# Swapping antibody residues against an Lrp/AsnC ligand binding domain-containing protein

Target, from Rhodobacterales: MNTVFIQIRCKPGSTYAVADEIALRENYAELHSTSGDWDLLLKLYIPEGEDTGRFINDYILDIVGIERTHTILTFKAF

Starting antibody Fv, numbered sequentially along each chain: VH: EVQLQQSGAELVKPGSSVKISCKTSGDIFTPGALNWVKQSHGKSLEWIGNINSRIRFIRYNQKFKGKATLTVDKSSSTAYIQLNSLTSEDSAVYYCARRRYDEDDYHDHSFAYWGQGTTLTVSS VL: DIVMTQSPASLSASVGDTVTITCRASEFIDDYLTWYQQKQGGSPQLLVYAASNLADAVPSRFSGSGSGTQFSLKINRLQPEDFGTYYCQHSYSYPWAFGGGTKLEIK

Predicted complex (target, then binder):
């Protein structure tokens, strides 16, 4: 199981709608609203054997209201 | 480039079921869901729903819940729509469609790739 | 659900004319508006996405405009290959929906 974090910037007024769409999906572990340049922080589990980039793209692509994302790969949990 | 090839025309009786296929070729790794669209009598277009097998997500237009069932056979890169309890109202052309991927354009939910369409005729 | 209303339902024009097709959303859809062209016997083909961006290989005589609830597709210097039916579609919220279409006939 591979863990990634995705920072999400939403169009103005869209943050709750984006969060609701994420809540309909599988494989998300945590979703938080954040301050600063990003609106949401998503902790996402990538299933064993899946291509990380393609899984993330499929996860995000059809969600309406996202302006941009930034993916943070992880290597080790302490 | 992504190409979508659909199964051939169907002539069926009321009350039966039909399964229409859509096979992806070319760049089959393009992200995004496969969408299904109904075109009644050469004019009205209606979005039926979409399926993304990689993330195991299916969404239906409420109008088509119970009428349509979407599935994917990953081994053959083939998506299916099954239509149940057919009536003359279901006679239409059915399309599969996918969006293109552009990492810089999250506004683009448009369908860049369309199958050739499958004509379904439900005879009385 | 958001309803898309296209006008006119049909339109006749001559080669060389400039035509405008409109699309109205029943609710705010920002710029989540797509235009398709469907020629007789063919599948819909993408023309404009995000209200104003031309898809690849679409001639510059096509242009889309609008935001919110009012949108237009303009075709300058109409060519014989431009006849067919044009559809708008919103993708602002599910379910996605199409307009009723505008049939463009060449005189």
């Amino acid at each position: 199981m591979n863990t990634v974090f995705i920072q999400i910037r939403c169009k103005p007024g869209s943050t709750y709608a984006v969060a609701d769409e994420i809540a309909l999906r599988e494989n998300y572990a945590e979703l938080h609203s954040t301050s600063g340049d990003w609106d949401l922080l998503l902790k996402l589990y990538i299933p064993e054997g899946e291509d990380t980039g393609r899984f993330i793209n499929d996860y995000i692509l059809d969600i309406v209201g996202i302006e941009r994302t930034h993916t943070i790969l992880t290597f080790k949990a302490f | 480039e992504v190409q979508l090839q659909q199964s051939g025309a169907e002539l069926v009786k009321p009350g039966s079921s039909v399964k229409i296929s859509c096979k992806t070729s070319g760049d089959i790794f393009t992200p995004g869901a496969l969408n299904w669209v109904k075109q009644s009598h050469g004019k009205s277009l209606e979005w039926i729903g979409n399926i993304n097998s990689r993330i195991r997500f299916i969404r239906y237009n409420q109008k088509f819940k119970g009428k349509a069932t979407l599935t994917v056979d990953k081994s053959s890169s083939t998506a299916y729509i099954q239509l149940n309890s057919l009536t003359s109202e279901d006679s239409a052309v059915y399309y599969c469609a996918r969006r293109r991927y552009d990492e810089d354009d999250y506004h683009d939910h448009s369908f860049a790739y369309w199958g050739q369409g499958t004509t379904l005729t439900v005879s009385s | 659900d958001i309803v898309m209303t296209q006008s006119p339902a049909s339109l006749s024009a001559s080669v060389g004319d400039t035509v405008t097709i409109t699309c109205r959303a029943s609710e705010f859809i920002d710029d989540y508006l797509t235009w398709y062209q469907q020629k007789q016997g063919g599948s819909p083909q993408l023309l404009v996405y995000a209200a104003s961006n031309l898809a690849d290989a679409v001639p510059s005589r096509f242009s889309g405009s609008g935001s919110g609830t009012q949108f237009s597709l303009k075709i300058n210097r109409l060519q014989p290959e431009d006849f067919g039916t044009y559809y708008c579609q919103h993708s602002y919220s599910y379910p996605w929906a199409f307009g009723g279409g505008t049939k463009l006939e060449i005189k």

Every structure and binding outcome here is computed, and nothing has been measured.

## Step 1: VH F29→D + N52→T

VH F29, in CDR-H1, rests against target R54, while VH N52, in CDR-H2, hydrogen-bonds to target D58. Predicted binding is stronger than at the start, so this variant becomes the working design.

VH D29 forms a salt bridge and a backbone hydrogen bond with target R54, and VH D27 now pairs with that arginine too. VH T52 only leans on D58. Charge complementarity plausibly helps, though neither swap is tested alone.

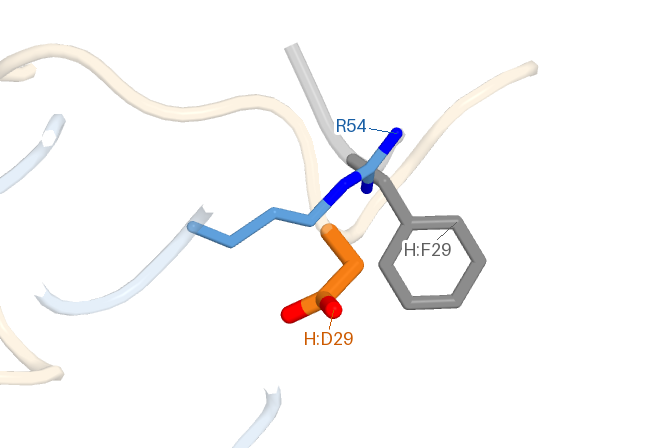
VH F29→D beside target R54, with the old side chain gray, the new one orange and target residues blue. In every panel, a dashed line is a polar contact in that particular model; the discussion ignores those that don't recur across predictions.

## Step 2: VH G32→A + I55→L + Y106→R + VL Y32→P

VH G32 makes a backbone hydrogen bond to target D58, and VH I55 contacts F55, D58 and Y59 on the same helix. VH Y106 lies across target I60, I66, R68 and T69, and VL Y32 covers K11 and V64. Against the working design, the variant loses heavily on predicted affinity.

No reliable bound arrangement emerges, so no single swap can be blamed.

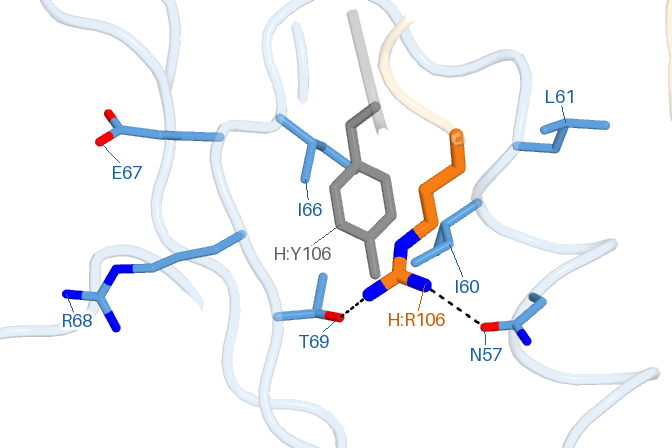
VH Y106→R among target I60, L61, I66, R68 and T69.

## Step 3: VH P31→K + VL D30→N

VH P31 sits against target R54 and N57, and VL D30 forms a salt bridge with target K11. Computed affinity declines sharply.

VH K31 finds no stable partner, VL N30 only grazes K11, and neighboring CDR-H1 bonds to target R54 and D58 disappear. Lost loop rigidity and lost charge pairing could both contribute.

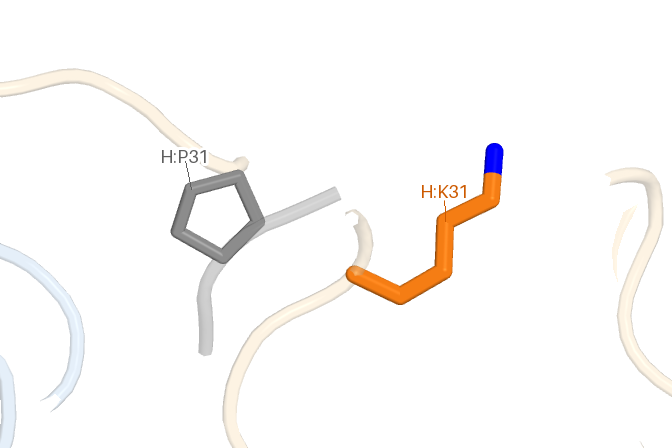
VH P31→K, with the old binder overlaid on the new pose.

## Step 4: VH H107→G

VH H107, in CDR-H3, leans on target K11. The swap is expected to improve binding, and it joins the working design.

VH G107 merely brushes target I66, while VH R54 gains a backbone hydrogen bond to target D58. The histidine contact appears dispensable, and glycine may let the loop settle more comfortably.

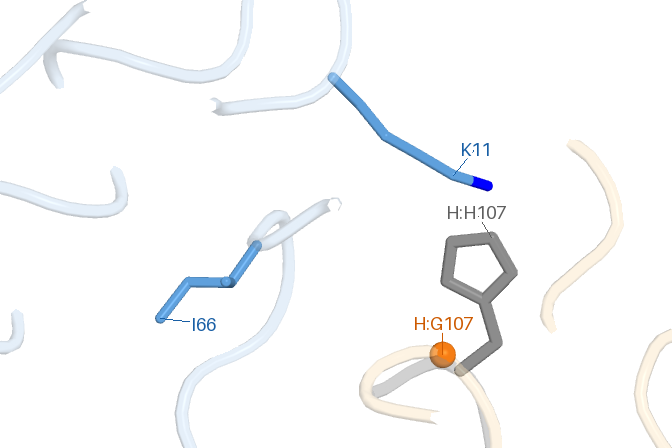
VH H107→G near target K11 and I66.

## Step 5: VL Y92→W + Y94→N

In CDR-L3, VL Y92 grazes target V64 and VL Y94 hydrogen-bonds to the backbone of target D62. In the modelled complex, the variant binds far less favorably than the working design.

VL W92 rests on V64, but VL N94 makes no lasting contact. Asparagine is probably too short to replace the tyrosine's bond.

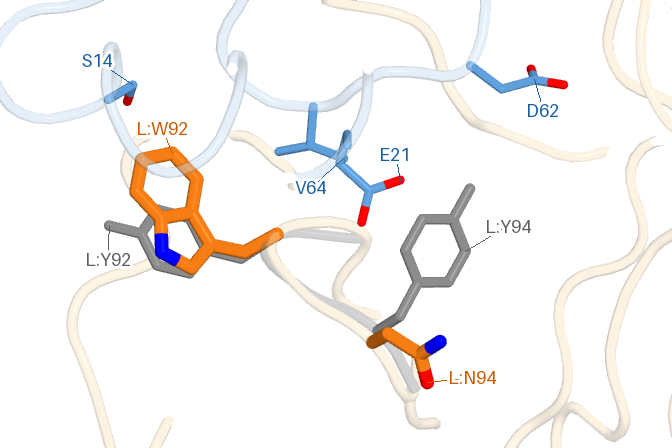
VL Y92→W + Y94→N near target D62 and V64.

## Step 6: VH P31→Y + R99→M + E103→T + VL S91→I

VH P31 contacts target R54, N57 and D58, and VH R99 hydrogen-bonds to the backbone of target L61. VH E103 and VL S91 just reach target N57 and V64, respectively. The predicted effect on binding is strongly unfavorable.

VH T103 settles against N57 and VL I91 remains peripheral, but VH Y31 and M99 both disengage. Methionine cannot donate arginine's hydrogen bond, and CDR-H1 again loses bonds, either of which could matter.

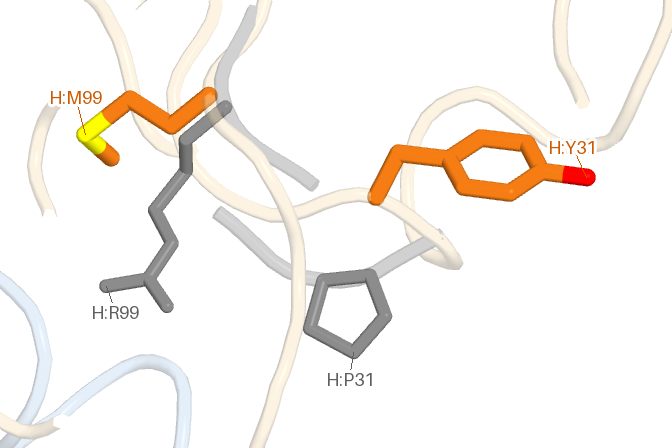
VH P31→Y + R99→M, with the old binder overlaid on the new pose.

## Step 7: VH L34→M + D108→N + VL I29→V + S52→D

These four CDR residues have no consistent contact with the target. Predicted binding is stronger than that of the working design, and all four swaps are carried forward.

The replacements make no consistent contact either, so the contacts do not explain the gain.

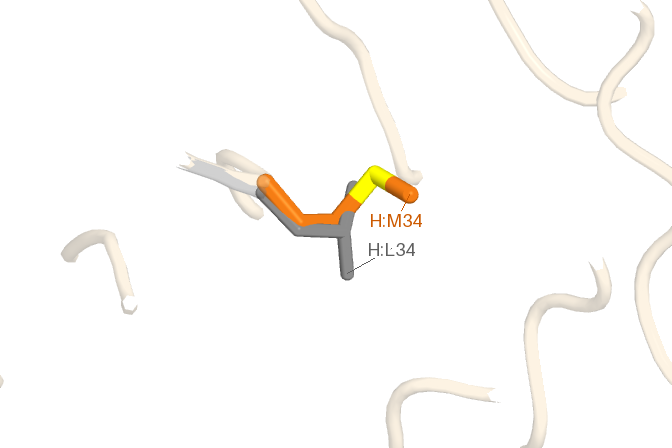
VH L34→M, with no target residue close enough to draw.

## Step 8: VH G32→N + Y101→G

VH G32 bonds through its backbone to target D58. VH Y101, in CDR-H3, lies against target R54 and N57 and hydrogen-bonds to the latter. The variant loses by a wide margin on predicted affinity.

VH N32 only skims D58 and L61, and VH G101 loses touch. The pair probably adds bulk where space is tight while removing a useful ring.

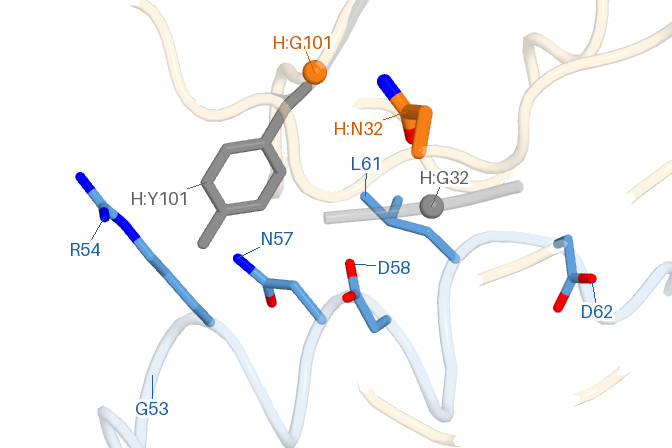
VH G32→N + Y101→G beside target R54, N57, D58 and L61.

## Step 9: VH R59→K + Y106→D

VH R59 pairs with target E21, close to the like-charged R25. VH Y106 spreads over target I60, L61, I66, R68 and T69, hydrogen-bonding to N57 and T69. Computed affinity drops steeply.

VH K59 preserves the salt bridge, whereas VH D106 holds nothing. The aspartate is the likelier culprit, since a small charged group suits this largely nonpolar patch poorly.

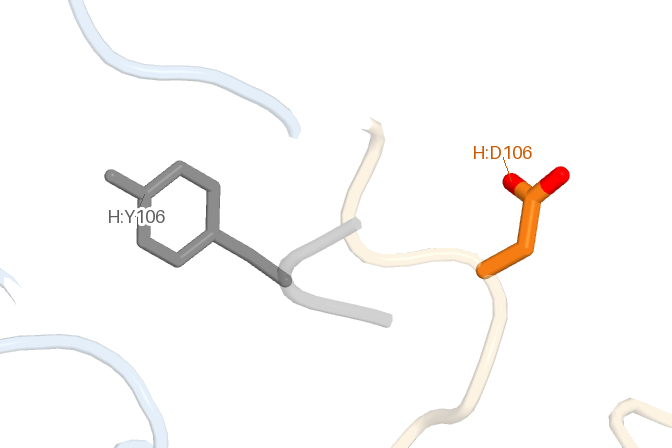
VH Y106→D, with the old binder overlaid on the new pose.

## Step 10: VH R54→Q

VH R54, in CDR-H2, forms salt bridges with target E50 and D58 and lies against target R54 and F55. The swap is expected to weaken binding greatly.

VH Q54 retains the packing and a backbone hydrogen bond to D58, but neither salt bridge. Because this is a lone swap, it is good evidence that positive charge matters between these two acids.

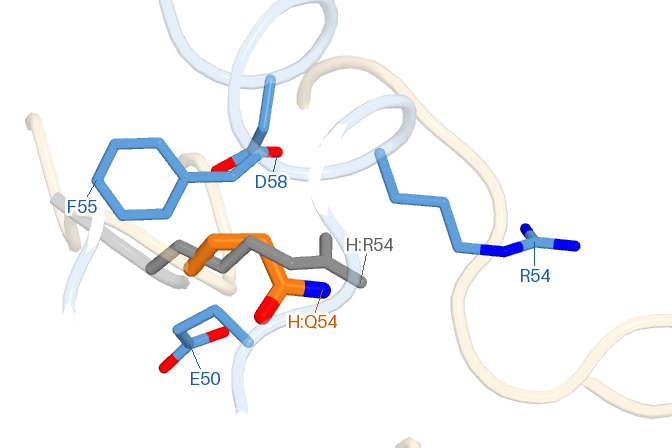
VH R54→Q among target E50, R54, F55 and D58.

## Step 11: VL Y32→L + Y94→V

VL Y32, in CDR-L1, covers target K11 and V64, and VL Y94 bonds to the backbone of target D62. The modelled variant binds much less favorably than the working design.

VL L32 keeps only V64, and VL V94 falls out of contact. As in step 5, the bond to D62 goes, suggesting that tyrosine's length and hydroxyl are useful there.

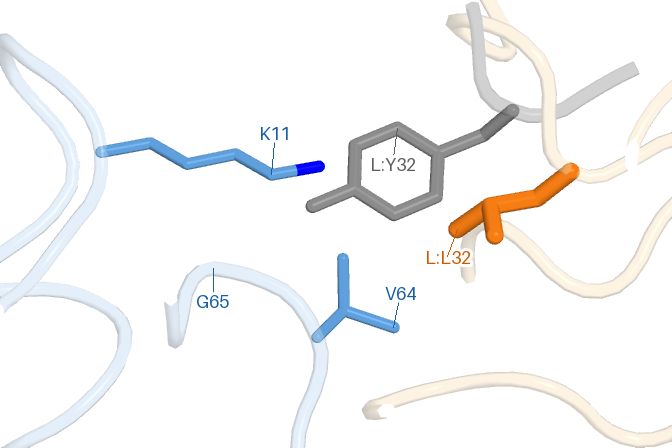
VL Y32→L near target K11, V64 and G65.

## Step 12: VH T30→N + F57→V + Y106→F + VL Y32→M

VH T30 grazes target R54, and VH F57 rests on target L24 and R25. VH Y106 bonds to target N57 and T69, while VL Y32 spans K11 and V64. The computed effect on binding is very unfavorable.

VH N30 loses contact, VH V57 keeps only R25, and VL M32 keeps only K11. VH F106 retains most of the packing but, lacking a hydroxyl, neither hydrogen bond. Several small losses may be adding up.

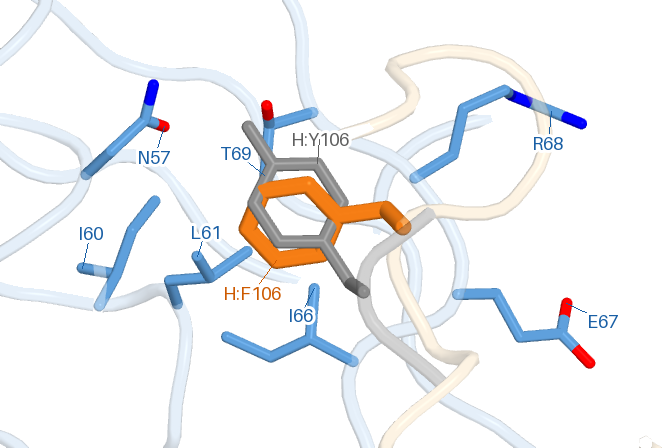
VH Y106→F among target N57, I60, L61, I66 and T69.

## Step 13: VH D29→Y + G32→W + I55→Y + Y101→T

VH D29 and G32 make backbone hydrogen bonds with target R54 and D58, respectively. VH I55 nestles among target R25, N27, F55 and Y59, and VH Y101 engages R54 and N57. Predicted binding is far weaker than that of the working design.

The complex has no dependable predicted arrangement. Three new aromatic rings may crowd the target's helix, but this is conjecture.

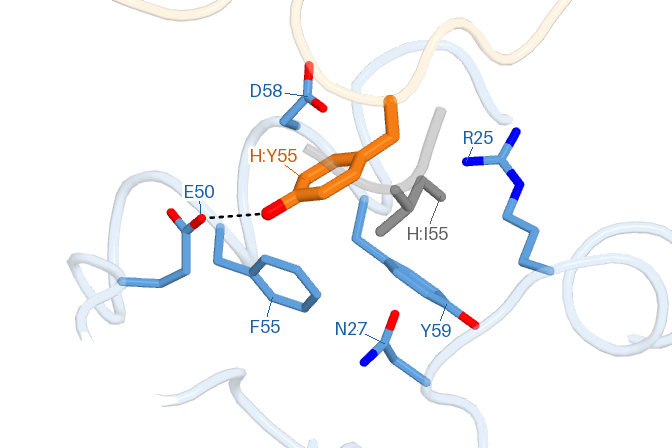
VH I55→Y near target R25, N27, F55 and Y59.

## Step 14: VH G32→D + I55→H + Y101→N + VL Y32→E

VH G32, I55 and Y101 all meet the target's helix, at D58, F55 and N57 among others, while VL Y32 covers target K11 and V64. The variant loses substantially on predicted affinity.

The antibody shifts position. VH H55 bonds to the backbone of target F55 and VL E32 pairs with K11, but VH N101 only brushes L61. VH D32 sits against the like-charged target D58, and that repulsion may help outweigh the new bonds.

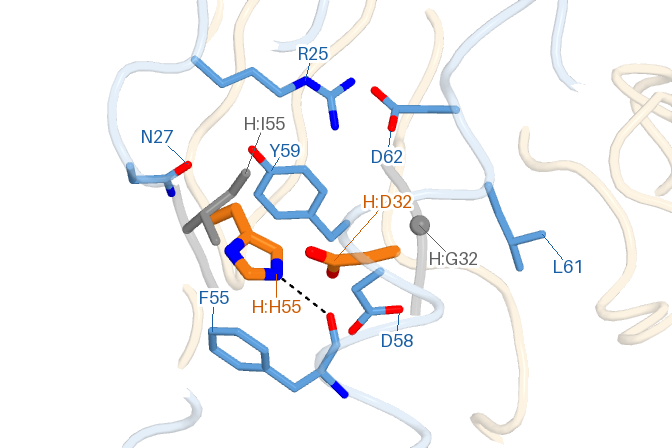
VH G32→D + I55→H near target F55, D58 and Y59.

## Step 15: VH P31→V

VH P31 fits against target R54, N57 and D58. Computed affinity falls far below that of the working design.

VH V31 reaches only R54, and VH D27 and D29 lose their bonds to that arginine. Valine is close to proline in size, so proline's hold on the backbone is probably what is missing.

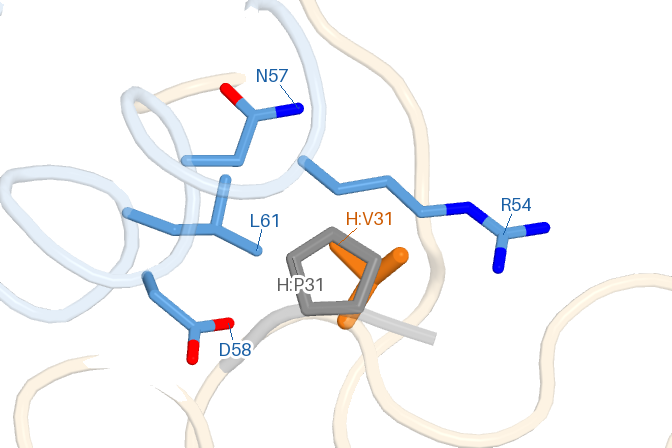
VH P31→V beside target R54, N57 and D58.

## Step 16: VH P31→L

This swap puts a longer side chain in place of the same proline against target R54, N57 and D58. It is expected to weaken binding severely.

VH L31 has no stable contact, and the backbone bonds from VH G32 and A33 to target D58 and D62 vanish. All four replacements tried here accompany loss of the VH D27 salt bridge, consistent with proline shaping the loop.

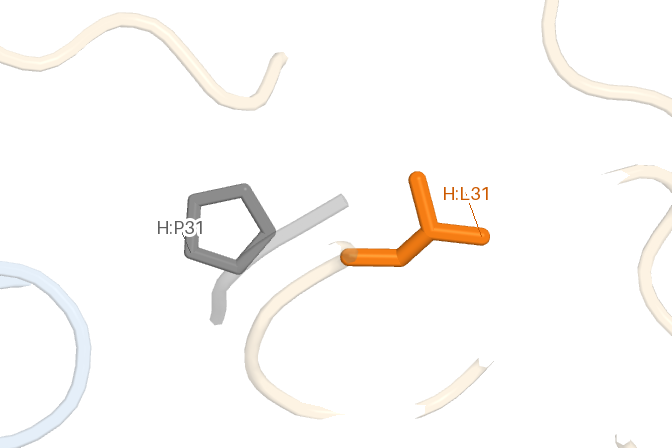
VH P31→L, with the old binder overlaid on the new pose.

## Step 17: VH Y101→W + E103→I

VH Y101 lies on target R54 and hydrogen-bonds to N57, while VH E103 has no regular partner. The modelled variant binds less favorably than the working design.

VH W101 covers R54, N57 and L61 but drops the hydrogen bond, and VH I103 only grazes N57. Extra packing may not repay the lost bond, although the two swaps cannot be separated.

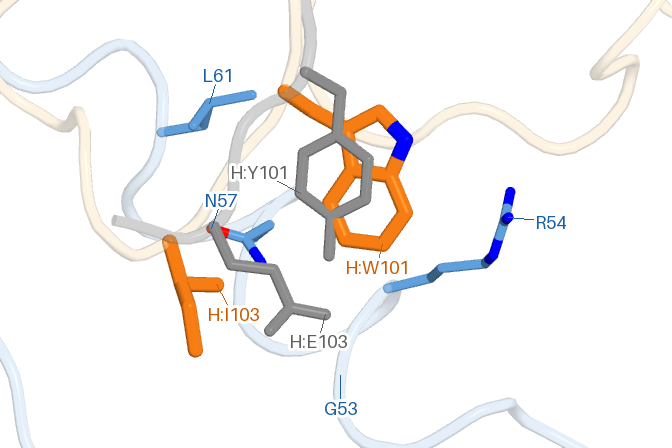
VH Y101→W + E103→I near target R54, N57 and L61.

## What the target wants

The best design comes from step 7 and carries VH F29→D + L34→M + N52→T + H107→G + D108→N + VL I29→V + S52→D. Its interface is modelled confidently, and its predicted binding is far stronger than at the start.

Final sequence: VH: EVQLQQSGAELVKPGSSVKISCKTSGDIDTPGAMNWVKQSHGKSLEWIGNITSRIRFIRYNQKFKGKATLTVDKSSSTAYIQLNSLTSEDSAVYYCARRRYDEDDYGNHSFAYWGQGTTLTVSS VL: DIVMTQSPASLSASVGDTVTITCRASEFVDDYLTWYQQKQGGSPQLLVYAADNLADAVPSRFSGSGSGTQFSLKINRLQPEDFGTYYCQHSYSYPWAFGGGTKLEIK

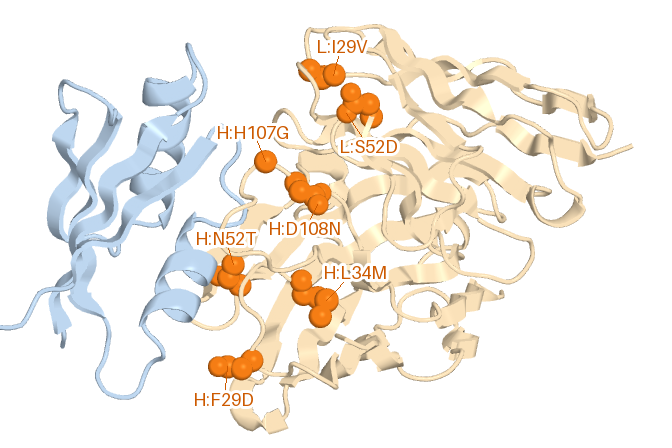
The final complex, with the target pale blue, the binder pale orange and changed side chains as orange spheres.

The predictions favor matched charges around the target's G53–I60 helix: arginine at VH 54 for target E50 and D58, and aspartates at VH 27 and 29 for target R54. Single swaps give the clearest support to that arginine, to proline at VH 31 and to glycine over histidine at VH 107.

Evidence from combined swaps is less direct. It favors glycine at VH 32 and tyrosines that pack or hydrogen-bond: VH Y101 at target N57, VH Y106 across I60, L61, I66 and T69, VL Y32 at K11 and V64, and VL Y94 at D62. The modelled interface also uses nonpolar VH I55 and F57 near target F55 and L24, basic VH R59 at E21, VH R99 at L61, and acidic VL D30 and D31 at K11.

The predictions argue against replacing the CDR-H1 proline, neutralizing VH R54, placing bulk or negative charge at VH 32, and giving up tyrosine hydrogen bonds for extra packing.